# Reading an antibody interface with YitW, mutation by mutation

The target, the bacterial N-6 adenine-specific DNA methylase YitW: MNKKDQIIEEIRKIYDPELPVNIYELGLIYDVTVENDNFAKIKMTLTTPNCPVAESLPKEVKEGAMQVEGIEDVDLELVWDPPWNKDMMSEAAKLELNL

The starting antibody Fv: VH: QVQLVQSGAEVKKPGASVKVSCKASGYTFTDFTINWMRQAPGQGLEWMGWIHPFLDVRTYADKFQGRVTFTLDTSISTAYMELSRLRSDDTAVYYCARLVAPYYPPDSDKWGQGTLVTVSS VL: DVVMTQSPLSLPVTLGQPASISCRSSQSLLRDNGYTLLHWYLQKPGQSPQLLIYLASNRGWGVPDRFSGSGSGTDFTLKISRVEAEDVGVYYCMQKLGKTGTFGQGTKLEIK

Co-folded model of the target and the binder:
Amino acid sequence: MNKKDQIIEEIRKIYDPELPVNIYELGLIYDVTVENDNFAKIKMTLTTPNCPVAESLPKEVKEGAMQVEGIEDVDLELVWDPPWNKDMMSEAAKLELNL
Amino acid sequence: QVQLVQSGAEVKKPGASVKVSCKASGYTFTDFTINWMRQAPGQGLEWMGWIHPFLDVRTYADKFQGRVTFTLDTSISTAYMELSRLRSDDTAVYYCARLVAPYYPPDSDKWGQGTLVTVSS
Amino acid sequence: DVVMTQSPLSLPVTLGQPASISCRSSQSLLRDNGYTLLHWYLQKPGQSPQLLIYLASNRGWGVPDRFSGSGSGTDFTLKISRVEAEDVGVYYCMQKLGKTGTFGQGTKLEIK
């Protein structure tokens, strides 16, 4: 499994505070790239700009990516464009939430 | 100061419906779910379900599926619980609550004062 | 649905003595991120429930340090190191791991 896929697997362990769905299945991760086999770049969003976890959730994503062997640094960018919407959820997440 | 204020007590006949309101203040209504619980006289707490005000996602406990409906009016920061086809064993105090969750501050858990619904012939 | 079973259901305690309440779940409450989605509530007579312990072991806001929670997986314990008169009420464990939540039956704590 390459380092990008390993980072995604760590992110799948991170859940929304209230929804029983991990943030990758929620569609909160817009991009994951690994440069020089040791540097991860992650673009992510939140369900709303005023989300009560706006500081803690991105921190947990960065810390999770740092758990991948050989990753030495992570550049996490919190973005608001495009705005998240519920159609960005995976089909598995939609089924989990009865959508 | 975070508050959840519920509508007043109701007396209903079997077969009727009841709609309990829960008005939130002191926080951004759409940022948190609202959970509904009930407690029959002398009995324990029972979870009925929850609704997410922003996502409009809702889950009902199996026991209430098909009889309970959660709705919202975000313009007045109010959640509603409607229970239909009432039976005498639906007599209970009904609570709305904002419950604690991971990453939330420990003072995030807030409960309404409760609404007594009495179902009698 | 996850079944939550408390014991004892009635707990008479002498003032100043320790108390212990058990809660067992029908399935593990440990999420794969290490969080245990188990909470403890106290309902004092005539009041709405109030949070005591969240995520198995963390005290809620303003909760005295004589209250502690422990356990993981399926077996959980709430302990009161020294019972005071204000601790009278009904104690509930509650889980919300997945889509649904469940309360235990309640444990009524009384001063004997």

Antibody residues are marked HC (heavy chain) or LC (light chain) and numbered sequentially along each chain. Unmarked residues belong to the target.

The site centers on a target loop carrying Tyr15, Pro17, Glu18 and Leu19. At the start, HC Thr33 and HC Tyr104 hydrogen-bond to Glu18, while CDR-H2 covers Leu19 and Trp84. CDR-H1 rests against Pro52, CDR-H3 reaches the helix bearing Glu60, and the light chain meets Tyr15 and Glu96.

Every structure and binding effect here is a computed best guess, and none has been measured.

## CDR-H2 and CDR-H3 around the central loop

Q: Say we engineer HC L55F into the binder. Is the prediction a gain, a loss or no real change in binding?

A: A gain. The leucine touches Leu19 and Trp84. Phenylalanine keeps both and adds Leu26, Leu28 and Thr47, so the larger ring probably fills this mostly hydrophobic pocket better. HC Asp31 also gains a hydrogen bond to Thr47. This mutant becomes the best design so far.

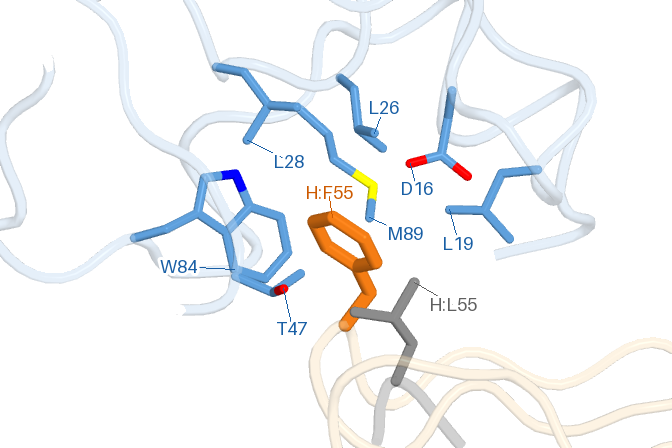
HC L55F among Leu19, Leu26, Leu28 and Trp84, with the old side chain gray, the new one orange and target residues blue. Only one of the repeated predictions is pictured each time, with dashes for its possible hydrogen bonds; the text counts only contacts that most of the models share.

Q: What is the expected affinity change for the HC Y103K mutant?

A: None to speak of. Tyrosine lies across Pro17, Val53, Ser56 and Leu57 and hydrogen-bonds to Glu60. Lysine gives up that broad surface for a salt bridge with Glu60, apparently an even trade. The mutation is set aside.

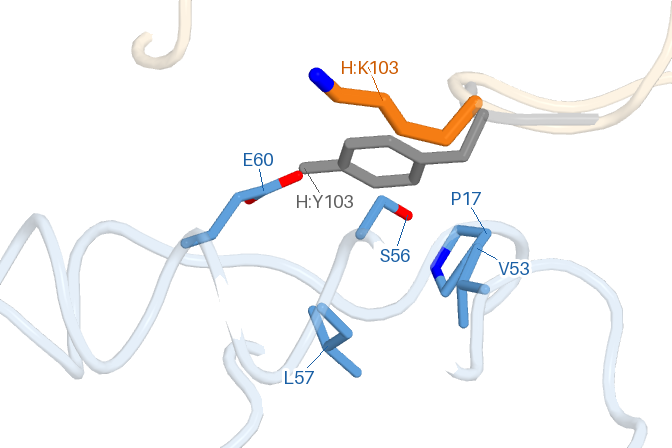
HC Y103K beside Pro17, Val53, Ser56, Leu57 and Glu60.

Q: Should I prioritize HC T33H/Y104R when choosing which binders to make?

A: No, predicted binding falls. HC His33 keeps the threonine's hydrogen bonds to Glu18. HC Arg104 forms a salt bridge with Glu18 but lacks the tyrosine's contacts with Pro52 and Val53, and HC Asp31 loses its bonds to Thr47 and Thr48. The new charge may not repay those losses, though either mutation could be responsible.

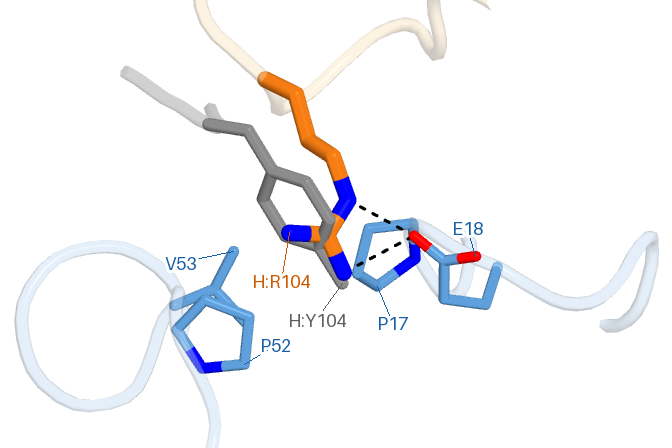
HC Y104R with Pro17, Glu18, Pro52 and Val53.

## CDR-H1 and the light chain loops

Q: In the computational model, does HC F32L with LC G98Y tighten or loosen the complex?

A: It loosens it. HC Leu32 still meets Pro52, and LC Tyr98 only grazes Pro20, as the glycine does. Elsewhere, HC Phe55 slips off Leu28 and LC Lys99 loses a hydrogen bond to Asn98. Contacts at the mutated positions do not explain the drop.

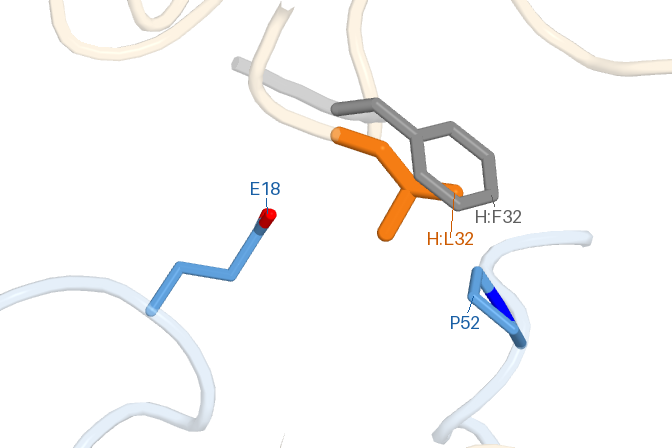
HC F32L near Glu18 and Pro52.

Q: Say we introduce HC T28N/F32S/L99A and LC R31M. Gain, loss or no real change?

A: A large predicted loss. Beforehand, HC Phe32 sits against Pro52 and LC Arg31 against Tyr15, while HC Thr28 and HC Leu99 only brush the target. The model cannot place the mutant reliably, so there are no new contacts to interpret and no single mutation to blame.

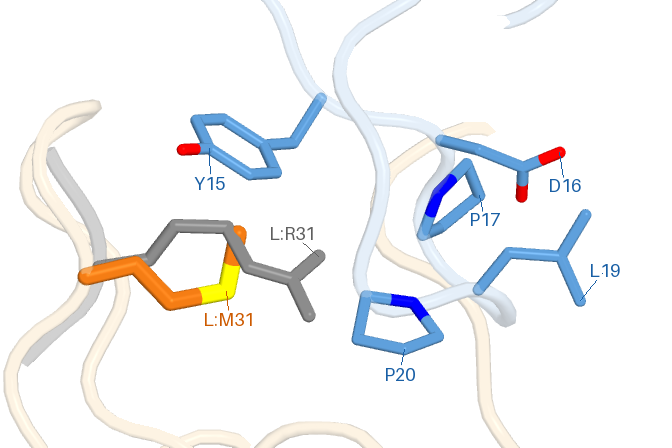
LC R31M with Tyr15, Asp16 and Pro17.

Q: What affinity change is expected from HC F32Y/Y103K with LC N33D/K96R?

A: An increase. HC Tyr32 keeps a ring on Pro52, and HC Lys103 again trades broad packing for the Glu60 salt bridge. LC Asp33 and LC Arg96 remain at the fringe, near Tyr15 and Glu18 respectively, while LC Lys99 picks up Pro20. Since HC Y103K alone is neutral, the gain presumably needs at least one of the others, but the contacts do not say which. All four carry forward.

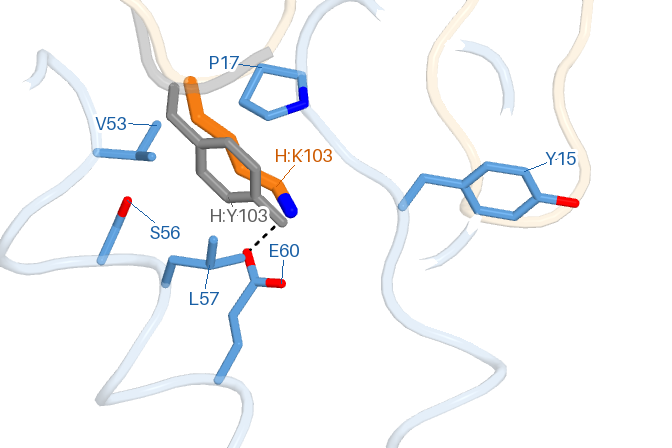
HC Y103K with Tyr15, Pro17, Leu57 and Glu60.

## The Leu19 pocket and the Pro20 patch

Q: Does HC F55Y deserve priority among the binders to make?

A: Yes, predicted binding rises. The ring stays against Leu19, Leu26, Thr47 and Trp84, leaves Leu28, and gains a hydrogen bond to Asp16. Tyrosine seems to suit a greasy pocket with an acidic group within reach of its hydroxyl. The mutation joins the best design so far.

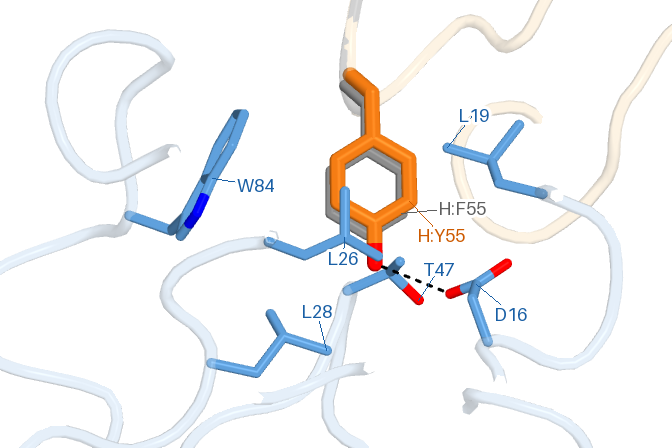
HC F55Y with Asp16, Leu19, Leu26 and Trp84.

Q: In the model, does LC K99L/G101H tighten or loosen the complex?

A: It tightens it. LC Lys99 touches Pro20 and hydrogen-bonds to the backbone of Glu96. Leucine drops that bond and nestles against both Pro20 and Leu97, plausibly a better match for two nonpolar side chains. LC position 101 makes no lasting target contact before or after, although an indirect contribution is possible. Both mutations are kept.

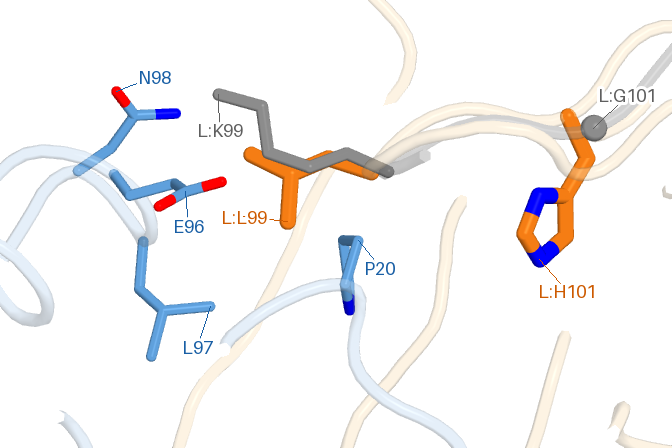
LC K99L/G101H with Pro20, Glu96, Leu97 and Asn98.

Q: Say we build HC Y55L/K103Y with LC R96E/L99K. Gain, loss or no real change?

A: A large predicted loss, with no trustworthy placement of the antibody. Three mutations restore starting residues, removing the side chains that bond to Asp16, pair charges with Glu60 and cover Leu97. The fourth replaces LC Arg96, by now bonded to the backbone of Glu18, with an acid that Glu18 might repel. Their effects cannot be separated.

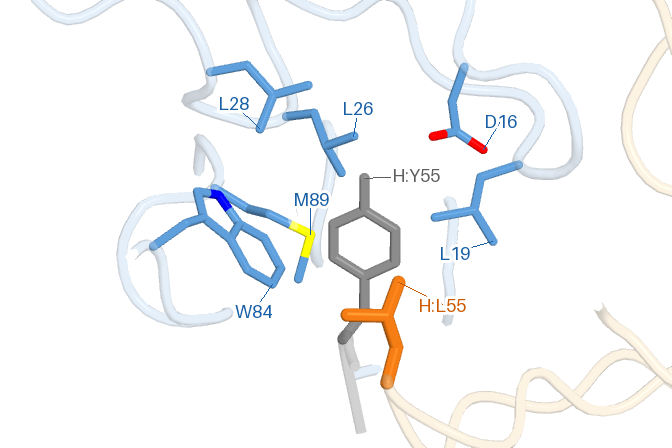
HC Y55L with Asp16, Leu19, Trp84 and Met89.

Q: What is the expected affinity change for HC V57M/Y104V?

A: A large decrease. HC Met57 keeps the valine's contact with the target's Leu99 and adds Leu97. HC Tyr104, however, spans Pro17, Glu18, Pro52 and Val53, whereas its small replacement hardly reaches the two prolines. Losing a ring that bridges two target loops is the likelier cause, though it is not tested alone.

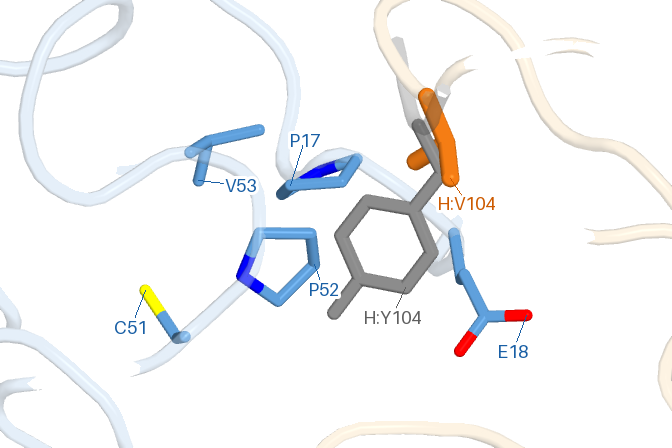
HC Y104V with Pro17, Glu18, Pro52 and Val53.

Q: Should I prioritize HC Y55F with LC L99F?

A: No, predicted binding falls sharply. HC Phe55 stays in the pocket but cannot bond to Asp16, and HC Asp31 loses its bonds to the backbone of Thr48 and Cys51. LC Phe99 adds Val21 and Glu96 to the leucine's contacts, so touching more residues is no guarantee of a gain. The earlier HC F55Y result suggests that the missing hydroxyl accounts for part of the drop.

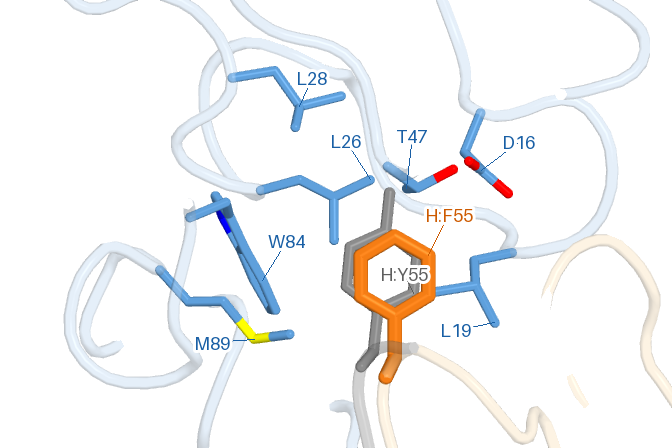
HC Y55F with Asp16, Leu19, Thr47 and Trp84.

## CDR-H3 between Pro17 and Glu60

Q: Does HC D56H/K103F with LC L97F/L99T tighten or loosen the modelled complex?

A: It loosens it greatly. HC Asp56 has a salt bridge and a backbone hydrogen bond with Lys86, and histidine keeps neither. HC Phe103 touches Ser56 and Glu60 but forfeits the lysine's salt bridge and its bond to the Tyr15 backbone. LC Thr99 holds Pro20 and loses Leu97, while LC Phe97 stays peripheral. Several losses probably add up.

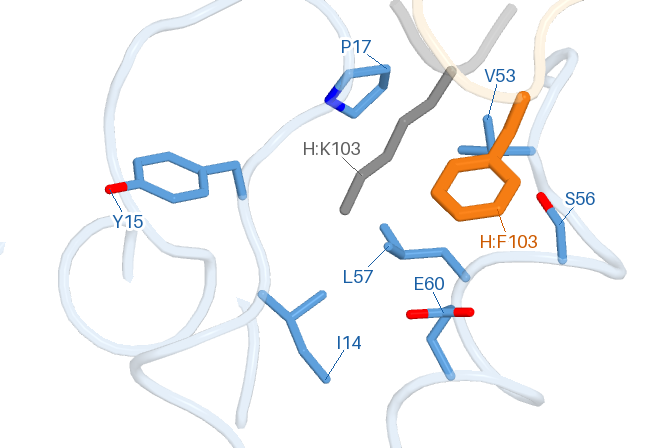
HC K103F with Tyr15, Pro17, Ser56 and Glu60.

Q: Say we engineer in HC A101S. Gain, loss or no real change?

A: No real change is predicted. Serine keeps the alanine's contact with Glu18 and adds a hydrogen bond to the Pro17 backbone, while HC Tyr55 loses touch with Met89. The new bond may only repay the cost of taking a hydroxyl out of water. Alanine stays.

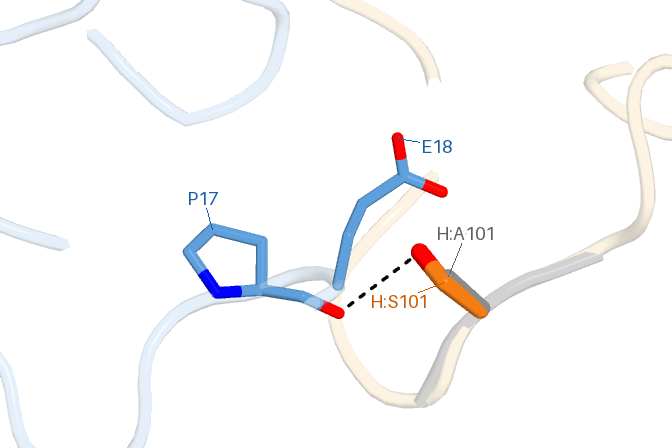
HC A101S beside Pro17 and Glu18.

## The Thr47 and Thr48 loop

Q: What affinity change is expected for HC T28Y/F54Q/K103Y with LC D32Y?

A: A large decrease. HC position 28 shifts from Thr48 to Asn50. HC Gln54 bonds to the Thr47 backbone but gives up Trp84, and HC Asp31 loses bonds to Thr47 and Thr48. HC Tyr103 swaps the salt bridge for broader packing, and LC Tyr32 lacks the aspartate's hydrogen bond to Tyr15. Because tyrosine and lysine tie earlier at HC 103, the other three mutations are the stronger suspects.

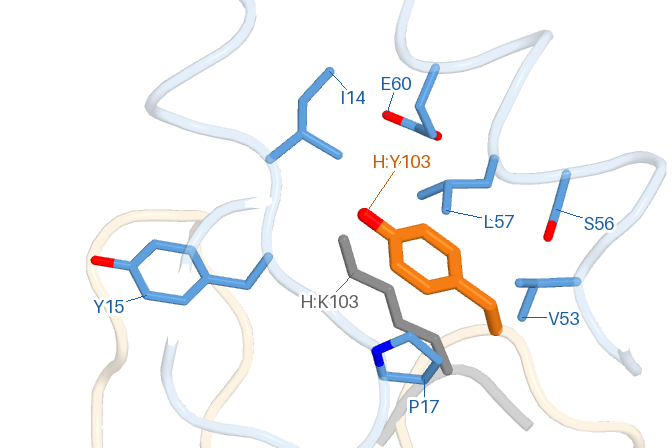
HC K103Y with Pro17, Val53, Ser56, Leu57 and Glu60.

Q: Should HC F54N be a priority to make?

A: No, predicted binding falls steeply. Phenylalanine touches both Thr47 and Trp84, but asparagine reaches only Thr47. HC Thr28 also leaves Thr48, and HC Asp31 loses bonds to Thr47 and the Thr48 backbone. The ring appears both to cover Trp84 and to help seat CDR-H1 on this loop, which fits the glutamine mutant too.

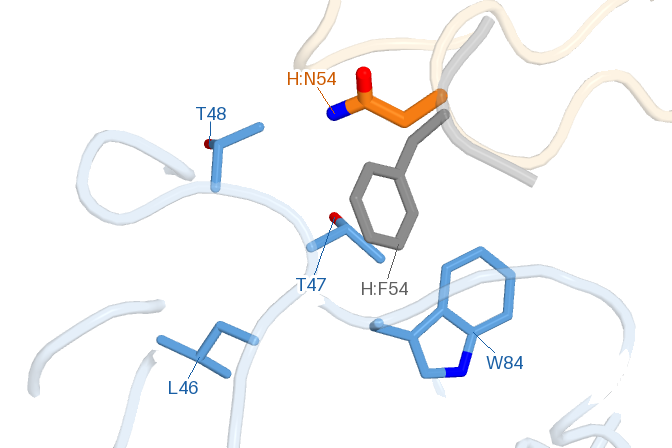
HC F54N with Leu46, Thr47, Thr48 and Trp84.

## The whole interface

The best design overall carries HC F32Y/L55Y/Y103K and LC N33D/K96R/K99L/G101H. It is predicted to bind far better than the starting antibody, and its interface is modelled with confidence.

Its sequence: VH: QVQLVQSGAEVKKPGASVKVSCKASGYTFTDYTINWMRQAPGQGLEWMGWIHPFYDVRTYADKFQGRVTFTLDTSISTAYMELSRLRSDDTAVYYCARLVAPKYPPDSDKWGQGTLVTVSS VL: DVVMTQSPLSLPVTLGQPASISCRSSQSLLRDDGYTLLHWYLQKPGQSPQLLIYLASNRGWGVPDRFSGSGSGTDFTLKISRVEAEDVGVYYCMQRLGLTHTFGQGTKLEIK

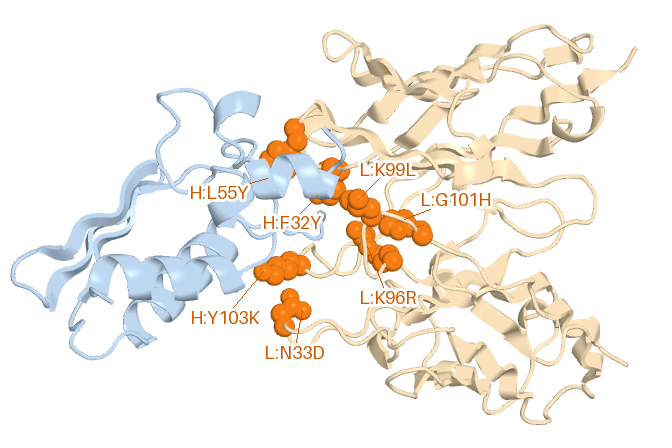
The final complex, with the target pale blue, the binder pale orange and side chains that differ from the start as orange spheres.

The predictions most clearly favor two aromatic residues in CDR-H2, each supported by a single mutation: phenylalanine at HC 54 against Thr47 and Trp84, and tyrosine at HC 55, which fills the Leu19 pocket and bonds to Asp16. Combined mutants suggest, less firmly, a tyrosine at HC 104 spanning Pro17 and Pro52, a ring at HC 32 on Pro52, and a medium-sized hydrophobic residue at LC 99 against Pro20 and Leu97.

Around that core, the favored design keeps polar partners: HC Asp31 for Thr47 and Thr48, HC Thr33 and LC Arg96 for Glu18, HC Asp56 for Lys86, and LC Asp32 for Tyr15. At HC 103, lysine and tyrosine fare alike when compared directly.

The predictions argue against replacing the interface rings with small or polar side chains, and against changes that pull HC Asp31 off its loop. They favor a new hydrogen bond or salt bridge most when the aromatic packing stays in place, and even then it may bring no gain.